Client: A phenylalanine in a loop stands out at this site on the carrier domain of prosolanapyrone synthase, from Alternaria solani. The binder is an antibody Fv.

The target is: RTVALVTDAIVKTVAQMLFVDASGVDASRTVADYGVDSLIAAELRNWFNVAFGADVSMLEMLDTATSMKILANKIVDGA

The starting design is: VH: EVQLQQSGAELVKPGASVKLSCTASGFTSLGHPIHWVKQRPEQGLEWIGRILPYKGIIKYDPKFQGKATITADTSSNAAYLQLSSLTSEDTAVYFCARLTAGRAYWGQGTLVTVSS VL: DIVLTQSPASLAVSLGQRATISCRASESLTDDYFTNLHWYQQKPGQPPKLLIYRASRLASGIPTRFSGSGSRTDFTLTINPVEADDVATYYCQQGDSSSMAFGGGTKLEIK

The two are predicted to dock like this:
């Protein structure tokens, strides 16, 4: 499992939740930049746990400095 | 909370154009797409298209290419739907919506009536 | 383009009974991550309201008598028991990377 693969999976999942294609989601941005609220963030957190065995806090999910690339690095490092 | 306020009803003549507005309140992020949906009287829902205002990325249903133009103004937190070359088939309620796989926020709808 | 076909077009059900509404997609809506089929309720003069998302998950504030099931191309919305407040038109909806589509709708009435 690589950072690139995890990043792509995060981007695709966020795009599906927003009903846009993956090209509309920039991995250097945060999930908060795309208007992800607490419900969608909770869904993403559950998905991180199921798909990667990762436990990402709600604060990290909604943090304005934590890009999707940074989340992917945390998931890879925590595995 | 999140609210989508749409502009008022329009009565327009065939061949004209109309521009409808949808203003979001209750949050300031425009990274979330805004969708436009048409519903003719006693008919189903038709997706027109969407805009991702932050990047200006727009997608239309092919049936509405050339008929509909979707724009956004991030400074006023608004999205717009322009309909051109109006005919009686364009008489409908037009909704804006912020749709996700888990939450849906709809405007109240704008009635456009095309009458000679 | 993905076409959603709902059946029946209209349905009359006695209070307290079960209503079953079908939605069939022209292509699979299930991928490795999610099933991209959602259900909405619309009453006259109102915008649609989300009932079920991702085939089977109940939206916030929706009673448990609404449920969804299915995968890939065949999906079902179930209302059990039907109450008077359920008189409405029901739509399935898909959203993917290329487009969004709604089913033709199913009108529910009390007989």
């Amino acid at each position: 499992r690589t950072v690139a693969l995890v990043t792509d999976a995060i981007v695709k999942t966020v795009a599906q939740m927003l009903f846009v294609d993956a090209s509309g989601v920039d991995a250097s941005r945060t999930v908060a930049d795309y208007g992800v609220d607490s419900l969608i963030a909770a869904e993403l957190r559950n998905w991180f746990n199921v798909a990667f065995g990762a436990d990402v806090s709600m604060l990290e999910m909604l943090d304005t400095a934590t890009s999707m690339k940074i989340l992917a690095n945390k998931i890879v490092d925590g595995a | 909370e999140v609210q989508l306020q749409q502009s008022g009803a329009e009565l327009v003549k065939p061949g004209a154009s109309v521009k409808l507005s949808c203003t979001a309140s209750g949050f300031t992020s425009l990274g979330h797409p805004i969708h436009w949906v048409k519903q003719r009287p006693e008919q189903g829902l038709e997706w027109i298209g969407r805009i991702l205002p932050y990047k200006g990325i727009i997608k239309y249903d092919p049936k509405f290419q050339g008929k509909a133009t979707i724009t956004a103004d991030t400074s006023s937190n608004a999205a717009y739907l322009q309909l051109s070359s109006l005919t009686s088939e364009d008489t409908a309620v037009y909704f804006c919506a912020r749709l996700t796989a888990g939450r849906a926020y709809w405007g109240q709808g704008t009635l456009v009536t095309v009458s000679s | 383009d993905i076409v959603l076909t709902q059946s029946p077009a209209s349905l009359a059900v006695s209070l307290g009974q079960r209503a079953t509404i079908s939605c069939r997609a022209s292509e699979s809506l299930t991928d490795d991550y999610f099933t991209n089929l959602h259900w909405y309720q619309q009453k006259p003069g109102q915008p649609p309201k989300l009932l079920i998302y991702r085939a089977s998950r109940l939206a916030s504030g929706i009673p448990t008598r609404f449920s969804g099931s299915g995968s890939r191309t065949d999906f079902t919305l179930t209302i059990n028991p039907v109450e008077a407040d359920d008189v409405a038109t029901y739509y399935c909806q898909q959203g993917d990377s290329s487009s969004m589509a709604f089913g033709g709708g199913t009108k529910l009435e009390i007989k």

Consultant: That is Phe19, which both antibody chains touch. Binder residues carry VH or VL here, and all others belong to the target. Numbering runs sequentially along each chain, without an antibody scheme. Every structure and outcome we discuss is computed, and none is measured.

Client: How does the candidate with VH leucine 52 to tryptophan and VL phenylalanine 34 to tryptophan stack up against the start?

Consultant: Far ahead in predicted binding, so both changes carry forward. VH Leu52 touches Gly24, while VH Trp52 also reaches Val20, Val25 and Tyr34. VL Trp34 keeps Met17 and trades Thr13 and Trp47 for Gln16. Broader coverage may outweigh the hydrogen bonds that VH Ser29 loses, but neither change can be credited alone.

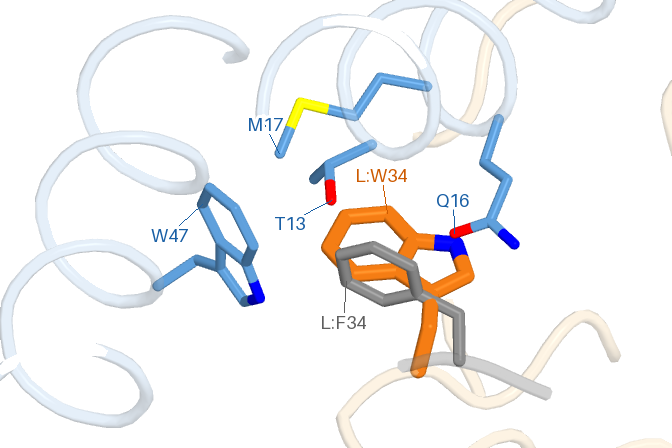
VL phenylalanine 34 to tryptophan near Thr13, Gln16, Met17 and Trp47, with the old side chain gray, the new one orange and target residues blue. Dashes in these pictures mark polar contacts in a single prediction; the text counts only contacts that most of the models share.

Client: Does VH glycine 31 to alanine, with VH isoleucine 57 to valine, sacrifice binding strength?

Consultant: No, predicted strength is preserved, though with no gain neither is kept. The added methyl of VH Ala31 rests on Tyr34, while the shorter VH Val57 lets go of Asp21. These effects may offset each other.

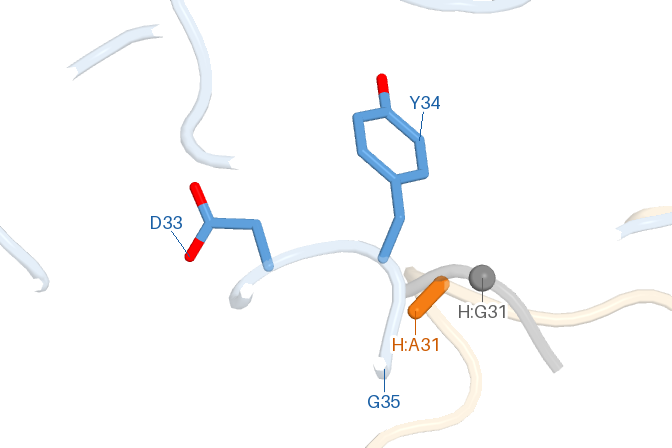
VH glycine 31 to alanine, beside Asp33, Tyr34 and Gly35.

Client: Is a candidate with VH arginine 50 to isoleucine, VL arginine 57 to phenylalanine and VL serine 97 to asparagine worth pursuing?

Consultant: Not for binding, which is predicted to stay about the same. VH position 50 loses its salt bridge to Asp21 and its hydrogen bond to Phe19's backbone, and VL position 57 loses its bridge to Glu43. VL position 97 remains marginal. New hydrogen bonds from VL Ser98 to the Phe19 and Asp21 backbones may compensate.

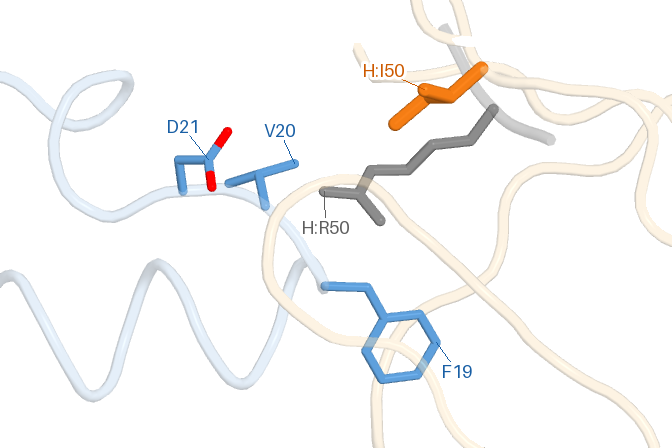
VH arginine 50 to isoleucine, beside Phe19, Val20 and Asp21.

Client: Would VH leucine 30 to phenylalanine tighten or loosen the grip?

Consultant: Likely neither, by prediction, so the leucine stays. The ring keeps Arg29 and lies against Asp33 and Tyr34, but the backbone hydrogen bond to Asp33 goes, perhaps making an even trade.

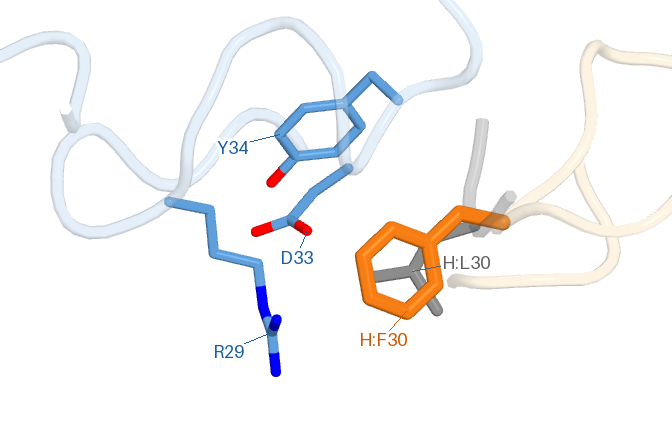
VH leucine 30 to phenylalanine, with Arg29, Asp33 and Tyr34.

Client: What happens to affinity with VH tryptophan 52 to leucine, VL arginine 57 to asparagine and VL methionine 100 to histidine?

Consultant: Predicted affinity falls sharply, and the candidate is dropped. The original residues cover the Val20 to Tyr34 patch, Glu43 and Phe19, respectively. Disturbing all three areas may be too much, but the new complex cannot be modelled reliably, so contacts cannot identify the cause.

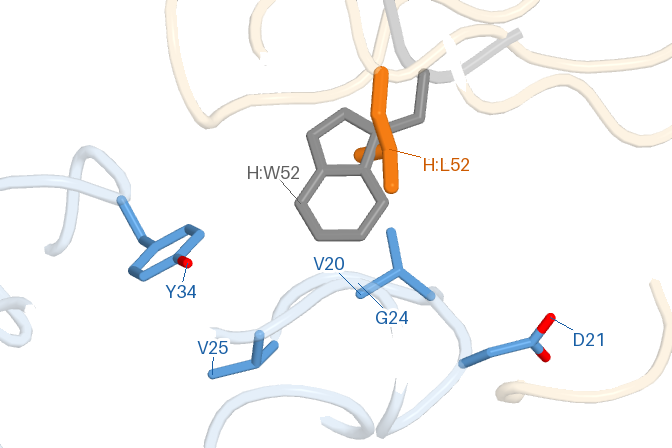
VH tryptophan 52 to leucine, with Val20, Asp21, Gly24, Val25 and Tyr34.

Client: How does VH leucine 99 to isoleucine, with VH arginine 103 to serine, compare with the best design so far?

Consultant: Roughly level in predicted binding, and it is set aside. VH Ile99 meets Phe19 as the leucine does. VH Ser103 gives up the Asp37 salt bridge and the Leu39 contact, suggesting that they are dispensable here.

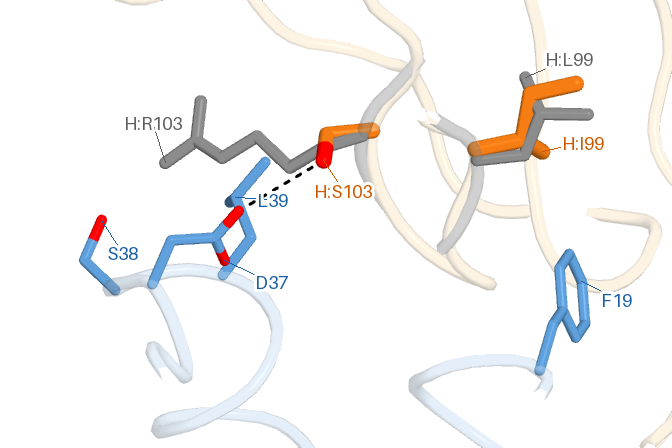
VH arginine 103 to serine and VH leucine 99 to isoleucine, with Phe19, Asp37 and Leu39.

Client: Does VL tyrosine 53 to glutamate cost binding strength?

Consultant: Yes, predicted strength drops, so the tyrosine stays. This framework residue lies against Glu43 and hydrogen bonds to it. Glutamate instead puts one negative charge near another, and repulsion probably compounds the lost bond.

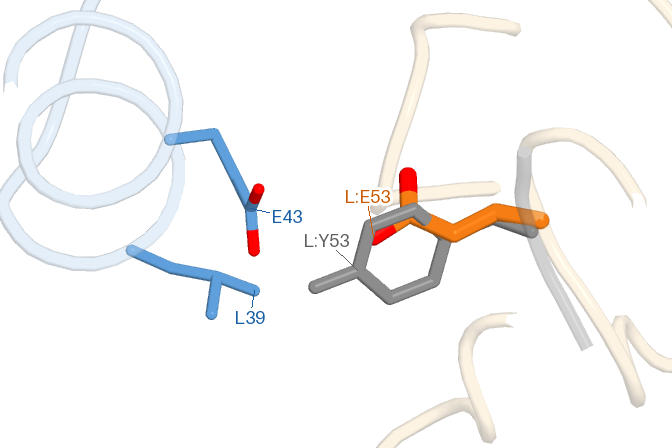
VL tyrosine 53 to glutamate, near Leu39 and Glu43.

Client: Is it worth pursuing VH alanine 101 to leucine, VL asparagine 36 to serine and VL arginine 57 to lysine?

Consultant: Yes, this candidate is predicted to bind better, and all three carry forward. In CDR-H3, VH Leu101 keeps alanine's packing and backbone hydrogen bond with Met17 and extends to Glu43. VL Lys57 touches Glu43 without arginine's salt bridge in this model, and VL position 36 has no stable contact either way. Leucine's reach plausibly helps, though its effect is not isolated.

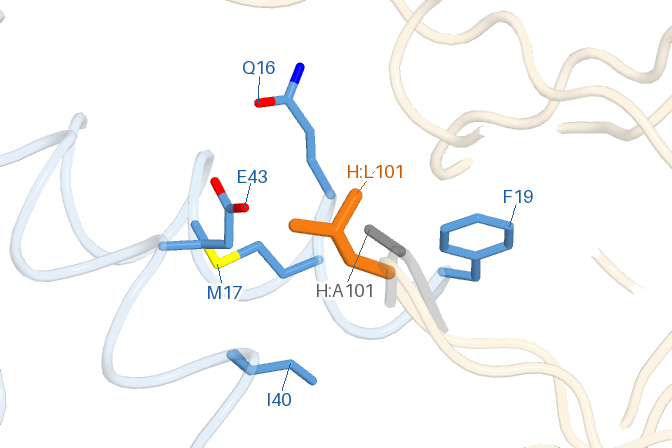
VH alanine 101 to leucine, among Met17, Phe19, Ile40 and Glu43.

Client: Would VH tyrosine 54 to isoleucine, with VH glycine 102 to asparagine, tighten or loosen the hold?

Consultant: Loosen it, the prediction says, so neither is kept. VH Tyr54 leans on Tyr34, whereas VH Ile54 finds no lasting partner. VH Asn102 only grazes Leu39 and Ile40, much as glycine grazes Leu39. The lost aromatic contact may be responsible, or the loop may need glycine's flexibility.

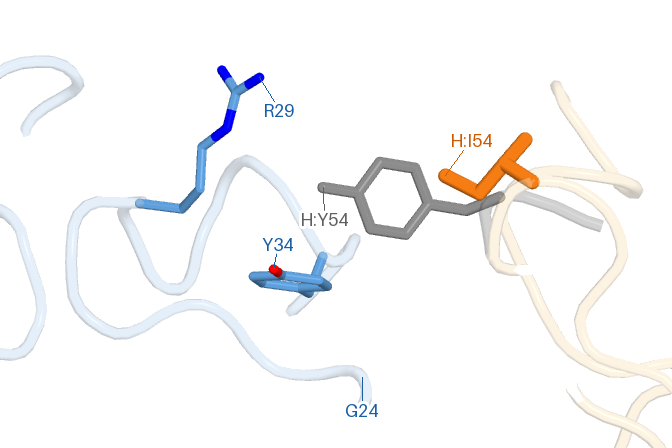
VH tyrosine 54 to isoleucine, with Gly24, Arg29 and Tyr34.

Client: What happens to affinity when VH leucine 99 to tyrosine and VL serine 97 to tyrosine are introduced?

Consultant: Computed affinity falls, and both are discarded. VH Tyr99 still meets Phe19, and VL Tyr97 presses on Val20 and Asp21, which serine only brushes. However, VH Trp52 loses Val25, so the added bulk may disturb the fit around this loop.

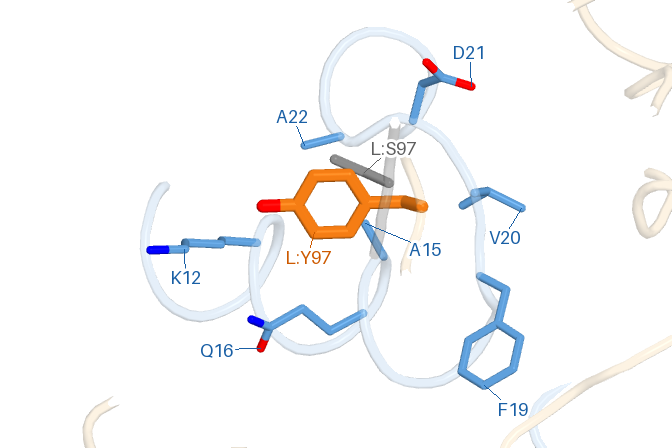
VL serine 97 to tyrosine, near Phe19, Val20, Asp21 and Ala22.

Client: Where does VH leucine 101 to aspartate stand against the best design so far?

Consultant: Behind it in predicted binding, so the leucine remains. The Met17 contacts survive, but the one with Glu43 disappears. A carboxylate probably suits the space between a methionine and a glutamate less well than a nonpolar side chain.

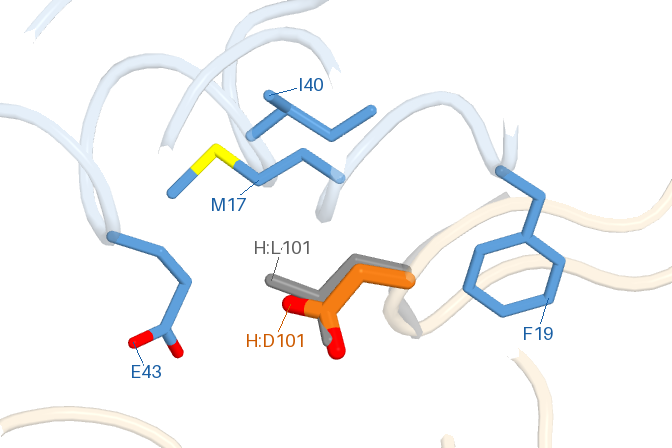
VH leucine 101 to aspartate, among Met17, Phe19, Ile40 and Glu43.

Client: Does VH serine 29 to proline sacrifice binding strength?

Consultant: No, modelled strength holds, but the change is not adopted. Serine hydrogen bonds to the Gly35 backbone, while proline, lacking a hydroxyl, simply rests against Gly35. Either arrangement seems acceptable.

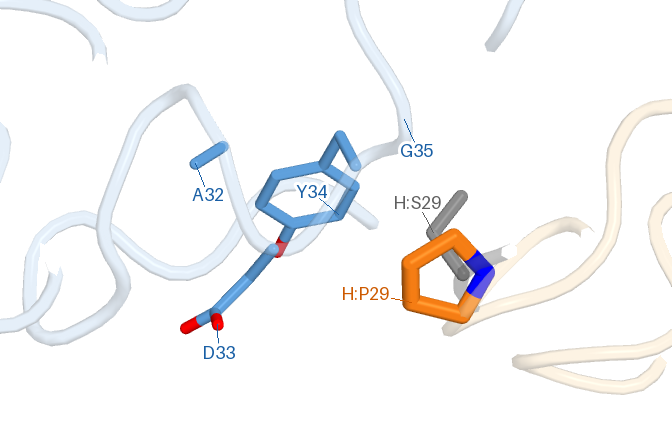
VH serine 29 to proline, beside Asp33, Tyr34 and Gly35.

Client: Is VH proline 33 to alanine worth pursuing?

Consultant: Yes, it is predicted to bind better and carries forward. Proline sits against Val20 and alanine hardly reaches it, so direct contact does not explain the gain. Nearby, VH Ser29 gains a hydrogen bond to the Tyr34 backbone. Removing the rigid ring may let CDR-H1 settle more favorably.

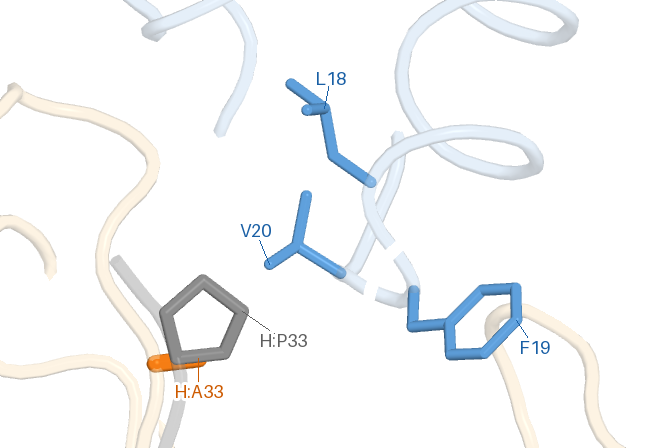
VH proline 33 to alanine, beside Leu18, Phe19 and Val20.

Client: Would VH arginine 103 to histidine, with VL methionine 100 to histidine, tighten or loosen the grip?

Consultant: Neither is expected, and the design stays as it is. VH His103 replaces the Asp37 salt bridge with a hydrogen bond, keeps Leu39 and adds Ile40. VL His100 takes over methionine's contact with Phe19. Both appear to be adequate substitutes.

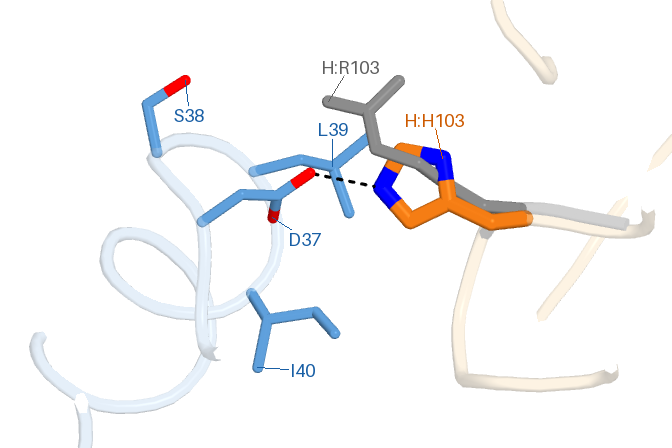
VH arginine 103 to histidine, with Asp37, Leu39 and Ile40.

Client: What becomes of affinity with VH tryptophan 52 to leucine, VL tyrosine 33 to phenylalanine and VL methionine 100 to histidine?

Consultant: Predicted affinity holds about steady, and nothing is adopted. VH Leu52 keeps only Val20 and Gly24, VL Phe33 keeps Val50 but loses Trp47, and VL His100 just skims Phe19. New contacts, including a hydrogen bond from VH Tyr54 to Asp26, may compensate. Two of these changes also appear in the candidate with the sharp predicted fall, so that result seems to depend on VL Asn57 or on the surrounding sequence.

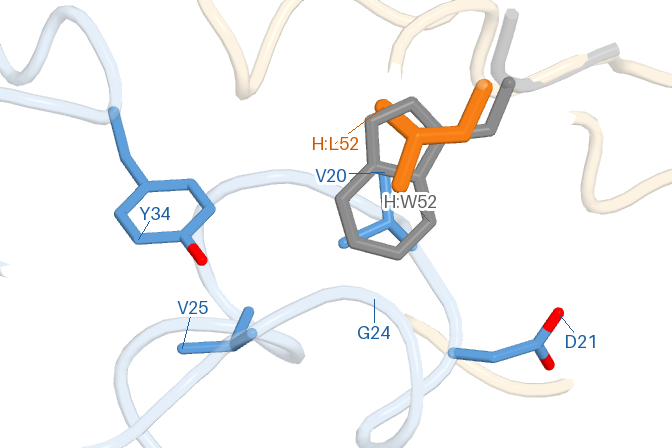
VH tryptophan 52 to leucine, near Val20, Asp21, Gly24, Val25 and Tyr34.

Client: Which design is best overall?

Consultant: The one with VH Ala33, Trp52 and Leu101, and VL Trp34, Ser36 and Lys57. It is predicted to bind far better than the start, with a confidently modelled interface.

Its sequence is: VH: EVQLQQSGAELVKPGASVKLSCTASGFTSLGHAIHWVKQRPEQGLEWIGRIWPYKGIIKYDPKFQGKATITADTSSNAAYLQLSSLTSEDTAVYFCARLTLGRAYWGQGTLVTVSS VL: DIVLTQSPASLAVSLGQRATISCRASESLTDDYWTSLHWYQQKPGQPPKLLIYRASKLASGIPTRFSGSGSRTDFTLTINPVEADDVATYYCQQGDSSSMAFGGGTKLEIK

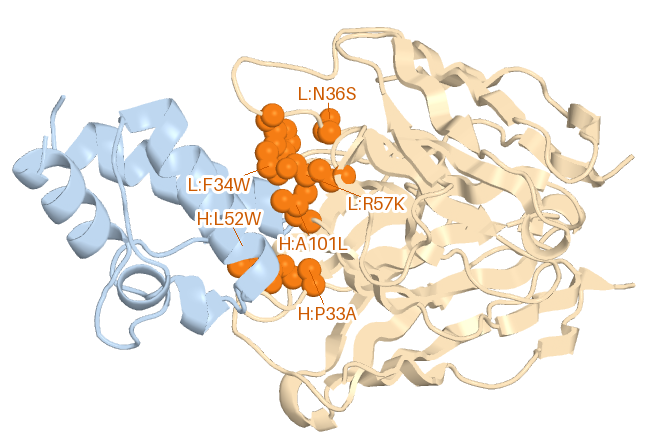
The final complex, with the target pale blue, the binder pale orange and side chains that differ from the start as orange spheres.

Client: What does this target want from a binder?

Consultant: The predictions favor a close, largely nonpolar fit around Met17 and Phe19. VH Leu99, VL His38 and VL Met100 surround Phe19, while VH Leu101 and VL Trp34 cover Met17. They also favor aromatics at VH 52 and VH 54 toward Tyr34, although the two tryptophans improve the design only as a tested pair and leucine can serve at VH 52 in one setting. At VH 33, alanine is preferred to proline.

Glu43 pairs with VL Arg54 and VL Lys57 in the final model, and Asp21 with VH Arg50 and VH Lys59, yet several salt bridges appear replaceable. The predictions argue against acidic side chains near Glu43, at VL 53 or VH 101. They also disfavor tyrosines together at VH 99 and VL 97, and VH Ile54 combined with VH Asn102.